# A minibinder at the surface of a DUF177 protein

The target was a DUF177 domain-containing protein from Acidobacteriota.

Target sequence: MIDLAQLPPEGATASGAAASLDLGDGTVLRDASWRVRVLPSDGDYFLEVKGAAVWEGACSRCLEPLDLSLELESRFLGSRDAALVSGGNHVIGSQDLDVVFLPEPAVDEEALAVEHFQLHAPMHPLCREDCAGLCPQCGKNWNKGPCSCRPDIVKEPGALAKALSGLKLNLEGD

Starting binder sequence: QRRRYYRRYLIRRLFKKFRENFPEMFKRHRRFFKRFKGKGGSFGGRRFFLEFRAMFEFFMKRLRRLL

A model of the two together, with the target as the first chain:
């Protein structure tokens, strides 16, 4: 816990580690460590979250077990003034920092670390960049050699491309 | 209302992560199948769809927790 009401002018740092860190979504990280730094910034607070852990899972293509080193670093501006934050993001000067409302006069460094580890977990983990994956018909791991399956020649042109054209997101509207 | 803006921040970060990862997955997939000419036909499309579905499921799992 970093007390924002008693924050020294030089800021404060809090850190932690866990051999096993449960993210609360079914993911458990191994050998996790984190460091949170809070600096006063013109009535608001600059926050920096750093962390490292081992993510255990499987390759998205071949499903073989996979350990990945996670390293994260996030920076944002925190404000106790809800009115400052209510208008959306603000860019001041040359910095493009997210601005968030801090609902408590303290920062829970472990809770922040868990939220940021969740954001940094790999979305498309691969054992290697050129992983060949599994045959969709027989399940053979093509990294270990070809199979004899007949190619599935689907005559529909770009069915996935058609589906993706329907997923266009409105990024201005959020 | 107090936690709404922190939750909004996390949601924005999650959407940003998805938006950045999706084009990269497509590039990786396209480069891979250029190397394996002759096996990249309909298998290429099906493999991309399975990988996209896995990525989308990851995204939806995180989003549901934040809502």
């Amino acid at each position: 816990m970093i007390d924002l009401a008693q924050l020294p002018p030089e800021g404060a740092t809090a850190s932690g580690a866990a051999a096993s860190l449960d993210l609360g979504d079914g993911t458990v990280l191994r050998d996790a460590s984190w460091r949170v730094r809070v600096l006063p910034s013109d009535g608001d607070y600059f926050l920096e979250v750093k962390g490292a852990a081992v993510w255990e899972g499987a390759c998205s293509r071949c499903l073989e077990p996979l350990d990945l080193s996670l390293e994260l670093e996030s920076r944002f501006l925190g404000s106790r003034d809800a009115a400052l934050v209510s208008g959306g993001n603000h860019v001041i000067g040359s910095q493009d920092l997210d601005v968030v409302f801090l609902p408590e006069p303290a920062v829970d460094e472990e809770a922040l670390a868990v939220e940021h580890f969740q954001l940094h977990a790999p979305m498309h983990p691969l054992c290697r960049e050129d992983c060949a994956g599994l045959c969709p018909q027989c399940g053979k791991n093509w990294n270990k050699g070809p199979c004899s399956c007949r190619p599935d020649i689907v005559k529909e042109p770009g069915a996935l491309a058609k589906a993706l054209s329907g997923l266009k997101l409105n990024l201005e509207g959020d | 209302q107090r936690r709404r803006y922190y939750r909004r921040y996390l949601i924005r970060r999650l959407f940003k992560k998805f938006r950045e990862n999706f084009p990269e997955m497509f590039k990786r997939h396209r480069r891979f199948f250029k190397r394996f000419k002759g096996k990249g036909g309909s298998f290429g499309g099906r493999r991309f769809f399975l990988e996209f579905r896995a990525m989308f499921e990851f995204f939806m799992k995180r989003l549901r927790r934040l809502l």

All structures and effects described here are predictions from a structural model, plausible but unverified by experiment.

## Contacts from both binder helices

The predicted affinity of the p.Leu10Ser + p.Arg46Leu design decreased relative to the parent sequence, meaning the best binder so far. In the parent, Leu10 of helix 1 packed against target Glu115, and Arg46 of helix 2 formed a salt bridge with target Asp152. The mutations removed nonpolar bulk and a positive charge, respectively, and either could explain why no reliable pose emerged.

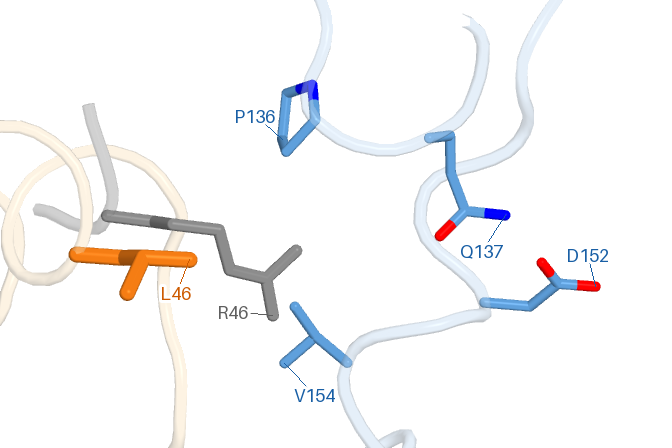
The p.Arg46Leu site near target Pro136, Asp152 and Val154, with the old side chain gray, the new one orange and target residues blue. In every panel, a dashed line is a polar contact in that particular model; a bond that most other predictions lack is treated as absent in the text.

The p.Tyr5Met design showed essentially unchanged predicted binding and was not retained. In helix 1, Tyr5 lay against target Val85 and Phe101, whereas methionine lay against Ala82 and Val85. This nonpolar patch apparently accepted a flexible chain about as readily as a ring.

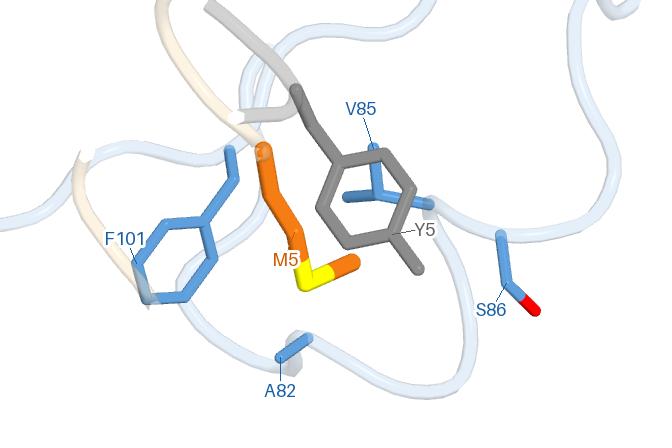
The p.Tyr5Met site with target Ala82, Val85 and Phe101.

When the binder took on p.Arg2Gln + p.Glu51Met, the result was a predicted loss of binding. Arg2, in the N-terminal loop, had only grazed target Phe101, but Glu51 of helix 2 had formed a salt bridge with target Arg61 and a hydrogen bond with His124. No dependable pose remained. Loss of the carboxylate was the likelier cause, although it was not tested alone.

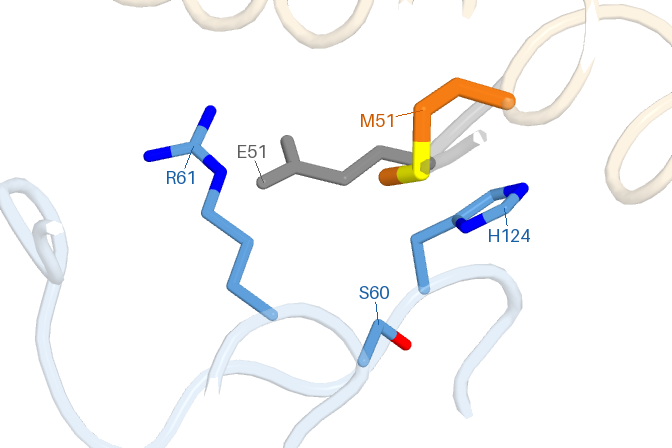
The p.Glu51Met site with target Arg61 and His124.

## Helix 1 against target Leu119 and its surroundings

Once p.Lys17Leu was introduced, the modelled interaction weakened. Binder Lys17 had packed against target Leu119 and Met123 and donated hydrogen bonds to the backbone of Leu119, His120 and Ala121. Leucine cannot donate such bonds, and in this parent they may have been needed to position the helix, since the design could not be placed with confidence.

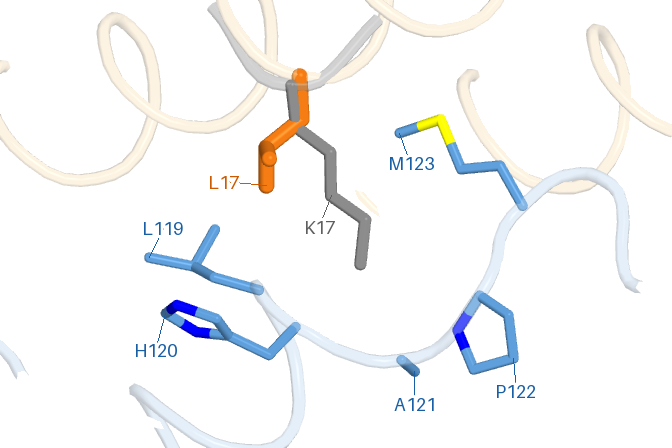
The p.Lys17Leu site beside target residues Leu119 to Met123.

The p.Asn21Glu + p.Lys27Arg design was predicted to bind about as tightly as the parent sequence, which was kept. Binder Glu21 preserved asparagine's packing against target Met123 and added hydrogen bonds to the backbone of Met123 and His124. Arg27 paired with target Glu129, where lysine had made no lasting contact. These gains may have been offset as binder Tyr6 and Arg65 lost contacts.

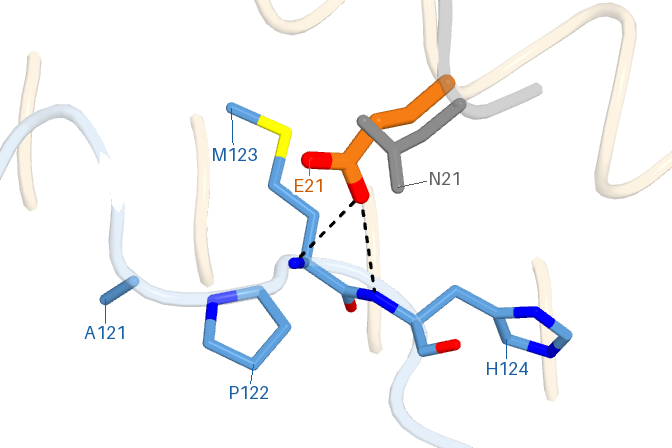
The p.Asn21Glu site with target Met123 and His124.

With p.Arg2Asn + p.Tyr5Met in place, the modelled target was engaged about as well as by the parent sequence. Binder Asn2 packed against target Phe101, which arginine had only brushed, and Met5 added Ala82 to tyrosine's partners, Val85 and Phe101. However, binder Arg12 lost its salt bridge to target Asp98. The extra packing brought no net benefit, and neither mutation was kept.

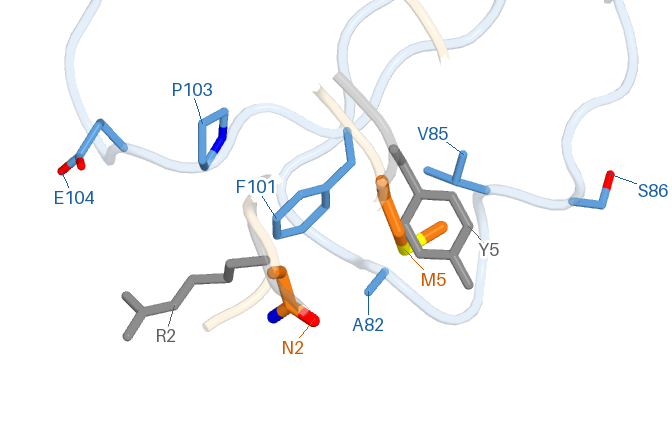
The p.Arg2Asn + p.Tyr5Met sites with target Ala82, Val85 and Phe101.

The predicted affinity of the p.Arg28Ser design was roughly maintained, and the parent sequence stayed. Binder Arg28 had rested on target Leu126 and formed a salt bridge with Glu129, while serine hydrogen-bonded to the Glu129 backbone instead. The ion pair thus seemed replaceable in this parent.

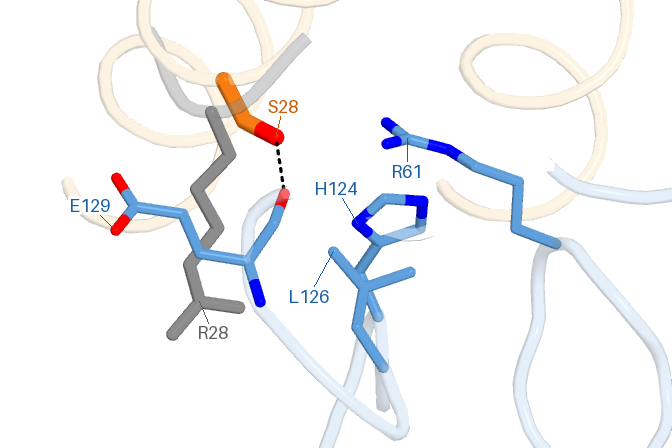
The p.Arg28Ser site with target Leu126 and Glu129.

The p.Leu10Asn + p.Phe18Tyr design showed reduced predicted binding. Binder Leu10 had packed against target Glu115, and Phe18 against Met123. Both replacements put polar groups into packing positions, where shedding water can be costly. No reliable pose was found, and the two effects could not be separated.

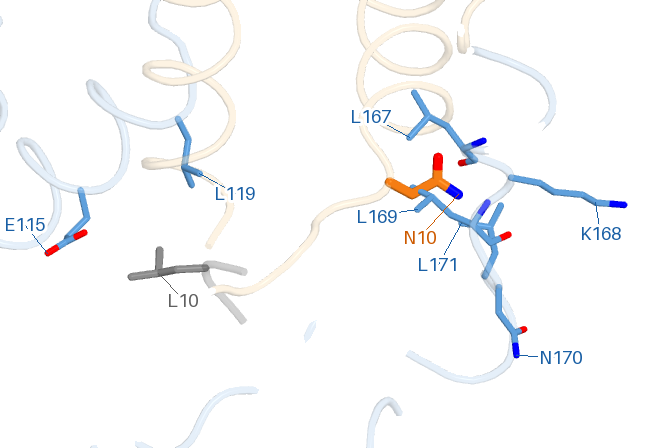
The p.Leu10Asn site near target Glu115 and Leu119, with the variant laid onto the parent's pose.

## The target surfaces around Ser74 and Ala121

When the binder took on p.Arg13Ile + p.Phe58Val, the result was a predicted improvement in binding, and this design became the parent sequence. Binder Ile13 packed against target Leu119 as arginine had, but without bringing a charge to that nonpolar side chain. In helix 2, Val58 kept phenylalanine's contact with target Met123 and gave up Ala121.

Nearby, binder Tyr9 gained a hydrogen bond to target Ser74 and Leu14 reached Leu119, while Lys17 lost its contacts with Leu119. The smaller side chains may have let the helices settle differently, although neither mutation could be credited alone.

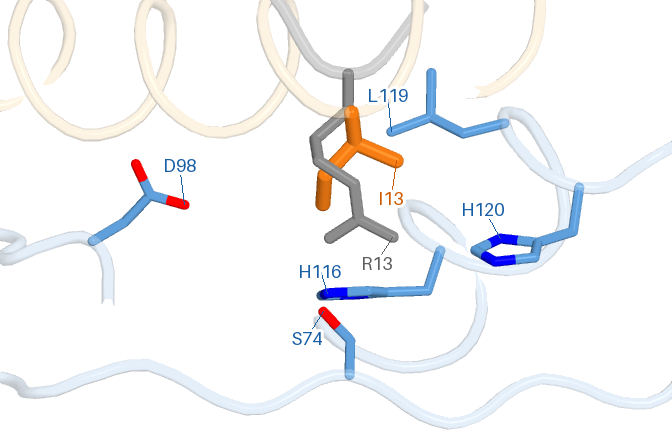
The p.Arg13Ile site with target Ser74, Leu119 and His120.

Once p.Tyr9Phe was introduced, the modelled interaction weakened. The binder's ring still packed against target Phe76, Asp98, Val100 and His116, but the hydrogen bonds to Ser74 and His116 disappeared. Because only a hydroxyl had been removed, those bonds most likely contributed something that packing could not supply.

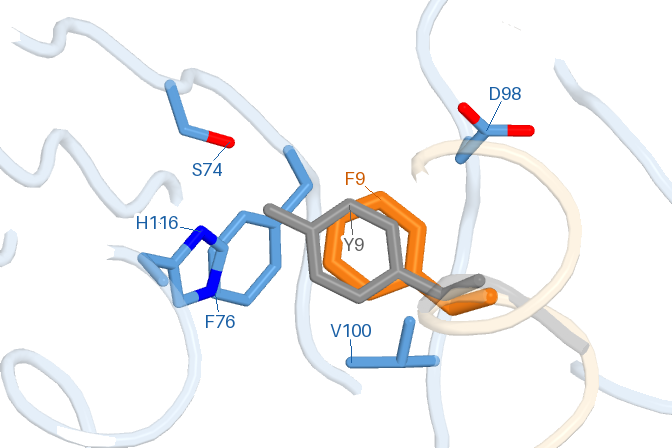
The p.Tyr9Phe site with target Ser74, Phe76, Asp98, Val100 and His116.

The p.Arg62Trp design was predicted to bind far less tightly than the parent sequence. Arg62 of helix 2 had packed against target Ala121 and hydrogen-bonded to the backbone of Ala121 and Pro122. A bulky indole probably could not reproduce the reach and multiple donors of arginine, and no credible pose remained.

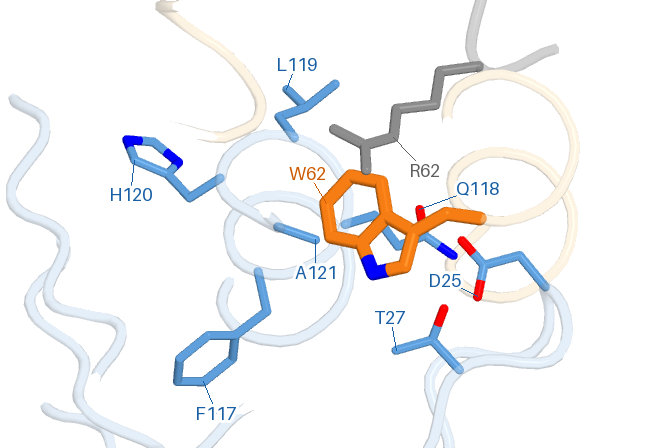
The p.Arg62Trp site near target Leu119 and Ala121, with the variant laid onto the parent's pose.

With p.Tyr6Phe + p.Lys27Arg + p.Leu66Met in place, the modelled target was engaged less well than by the parent sequence. Binder Tyr6 had packed against target Val100, Leu112 and Glu115 and hydrogen-bonded to Glu115, whereas phenylalanine kept only Val100. Position 27 made no steady contact either way, and Met66 packed against target Leu119, which leucine had scarcely reached. The pose shifted, and binder Tyr9 lost its bond to target Ser74. The missing hydroxyl at position 6 was a plausible but unisolated cause.

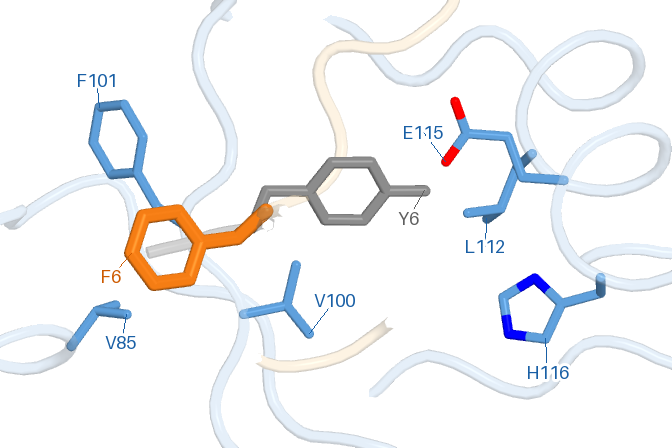
The p.Tyr6Phe site with target Val100, Leu112 and Glu115.

## The target loop around Asp130 and neighboring sites

The predicted affinity of the p.Arg31Lys + p.Phe32Arg + p.Phe49Ala design increased, and it became the parent sequence. Binder Lys31 lay against target Asp130 in place of arginine's salt bridge to Glu129. Arg32 kept phenylalanine's contact with target Ala132 and added Cys131 and Arg61, despite the latter's like charge. Position 49 went from no steady contact to grazing target Leu169.

In the shifted pose, binder Arg28 gained a salt bridge to target Glu129 and a backbone hydrogen bond to Arg61. The benefit may have come from this rearrangement, and could not be assigned to one mutation.

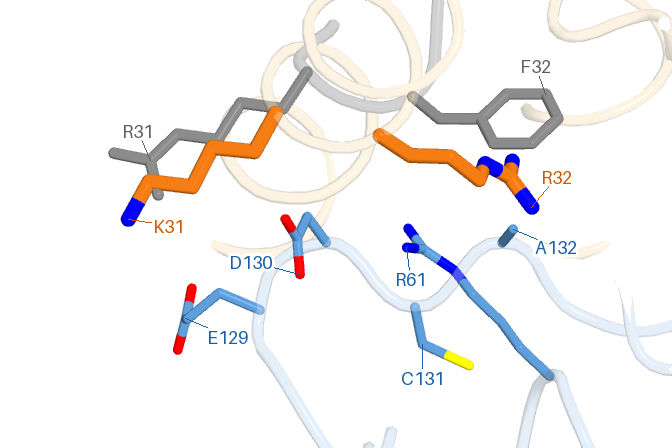
The p.Arg31Lys + p.Phe32Arg sites with target Arg61, Glu129, Asp130 and Ala132.

The p.Tyr6Arg + p.Phe36Tyr design showed reduced predicted binding. Binder Arg6 kept tyrosine's contact with target Val100 and added a salt bridge to Glu115. In the binder's loop, however, Tyr36 left target Ala132, where phenylalanine had packed, and only grazed Trp142. The pose moved, and binder Arg28 lost its bonds to target Arg61, His124 and Glu129. These losses may have outweighed the new ion pair.

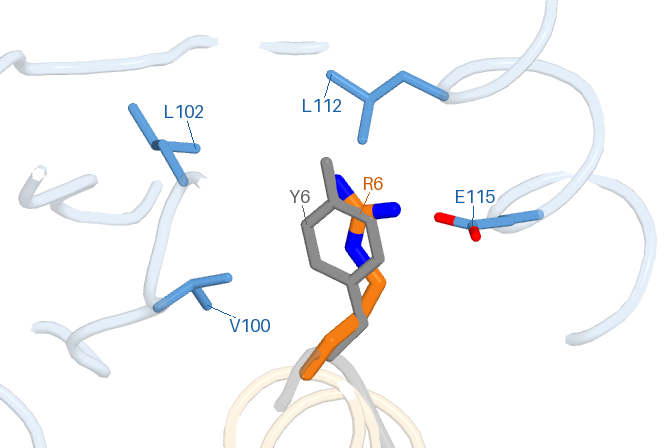
The p.Tyr6Arg site with target Val100, Leu112 and Glu115.

When the binder took on p.Lys39Leu, the result was a predicted loss of binding. Lys39, in the loop, had scarcely contacted target Pro146, whereas leucine packed against Pro151. The pose shifted, and binder Arg28 again lost its bonds to target His124 and Glu129. The new nonpolar contact seemingly came at the expense of more useful polar ones.

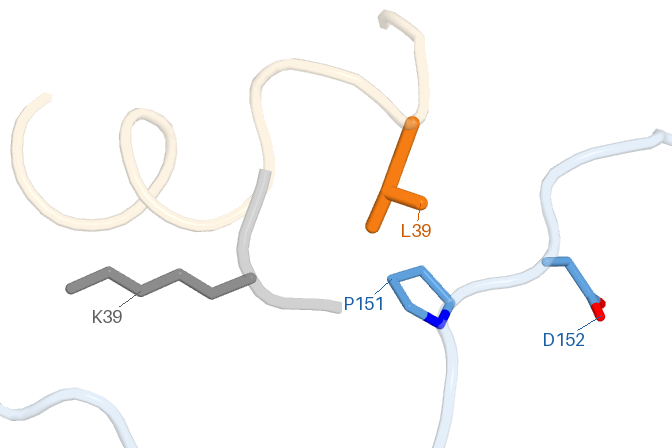
The p.Lys39Leu site with target Pro151 and Asp152, with the old binder laid onto the new pose.

## The target helix bearing Glu115 and Leu119

Once p.Lys17Leu + p.Phe26Ile was introduced, the modelled interaction strengthened, and both mutations were carried forward. Binder Leu17 packed against target Leu119 and His120, and Arg62 gained a hydrogen bond to the Leu119 backbone. Position 26 had no steady target contact before or after.

The same leucine had been unfavorable in the starting sequence, where Lys17 bonded to the target backbone. In this parent, lysine merely packed against His120, so replacing it probably cost little. An indirect contribution from Ile26 could not be excluded.

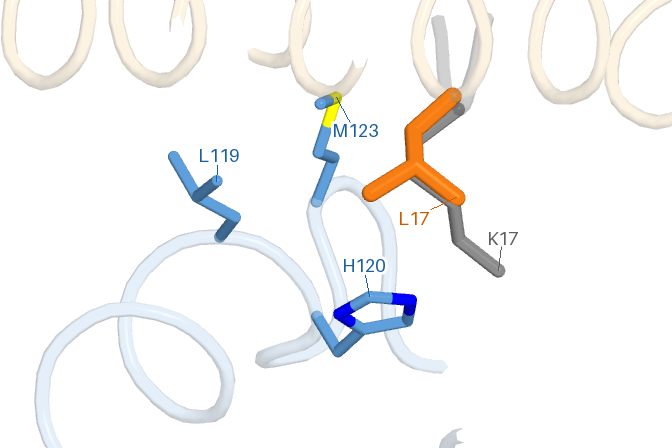
The p.Lys17Leu site with target Leu119, His120 and Met123.

The p.Tyr9Phe + p.Leu10Ile + p.Arg30Leu design was predicted to bind far less tightly than the parent sequence and had no reliable pose. Binder position 9 again lacked the hydroxyl that had bonded to target Ser74 and His116. Leu10, which had packed against target Glu115 and Leu119, became a β-branched residue less suited to a helix. Arg30 had only brushed target Glu172. The hydroxyl loss probably contributed, but the other mutations may have deepened the effect.

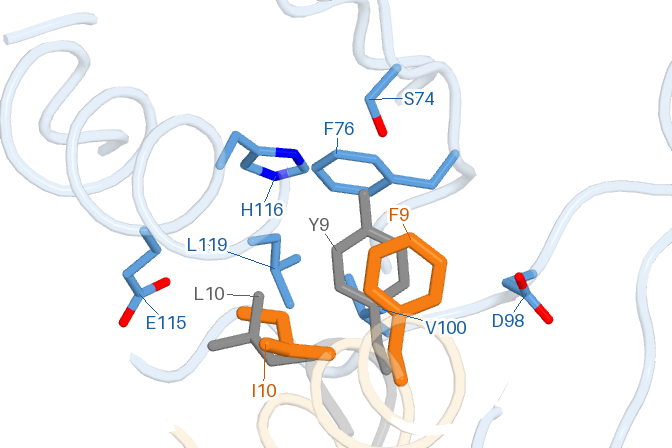
The p.Tyr9Phe + p.Leu10Ile sites with target Ser74, Glu115, His116 and Leu119.

With p.Tyr6Arg in place, the modelled target was engaged better than by the parent sequence, and the mutation was retained. Binder Tyr6 had packed against target Leu112 and Glu115 and hydrogen-bonded to Glu115. Arginine packed against Val100 and Leu112 and formed a salt bridge with Glu115, apparently suiting both the nonpolar and acidic parts of the site. Its earlier setback therefore likely reflected the accompanying p.Phe36Tyr or the different parent.

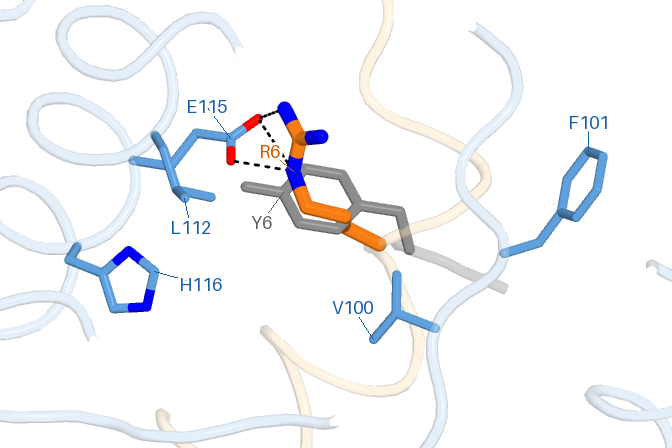
The p.Tyr6Arg site with target Val100, Leu112 and Glu115.

## The interface as a whole

This last design was the best overall, with a confidently modelled interface and far stronger predicted binding than the starting sequence. It carried p.Tyr6Arg + p.Arg13Ile + p.Lys17Leu + p.Phe26Ile + p.Arg31Lys + p.Phe32Arg + p.Phe49Ala + p.Phe58Val.

Final binder sequence: QRRRYRRRYLIRILFKLFRENFPEMIKRHRKRFKRFKGKGGSFGGRRFALEFRAMFEVFMKRLRRLL

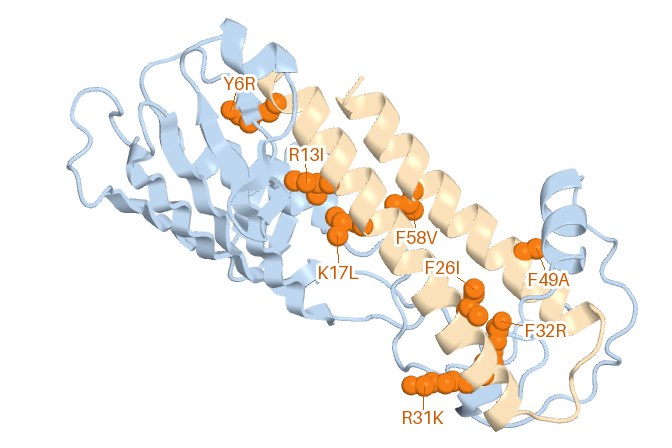
The final complex, with the target pale blue, the binder pale orange and side chains that differ from the start as orange spheres.

The predictions favored a nonpolar center, with binder Leu10, Ile13, Leu14 and Leu17 around target Leu119, and Phe18, Met55 and Val58 against Met123. Leucine at position 17 was favored only in a background where lysine no longer bonded to the target backbone.

The clearest polar preferences were binder Tyr9 for target Ser74 and His116, Arg6 for Glu115, and Arg62 for the backbone around Ala121. Support was less direct for binder Glu51 opposite target Arg61, and for the basic residues at positions 28, 31, 32 and 35 along the target's Glu129–Ala132 loop.

The predictions argued against removing the Tyr9 hydroxyl, placing tryptophan at position 62, and making binder loop changes that shifted the pose, as leucine at position 39 did. Every design that replaced Leu10 also fared worse, though always alongside other mutations.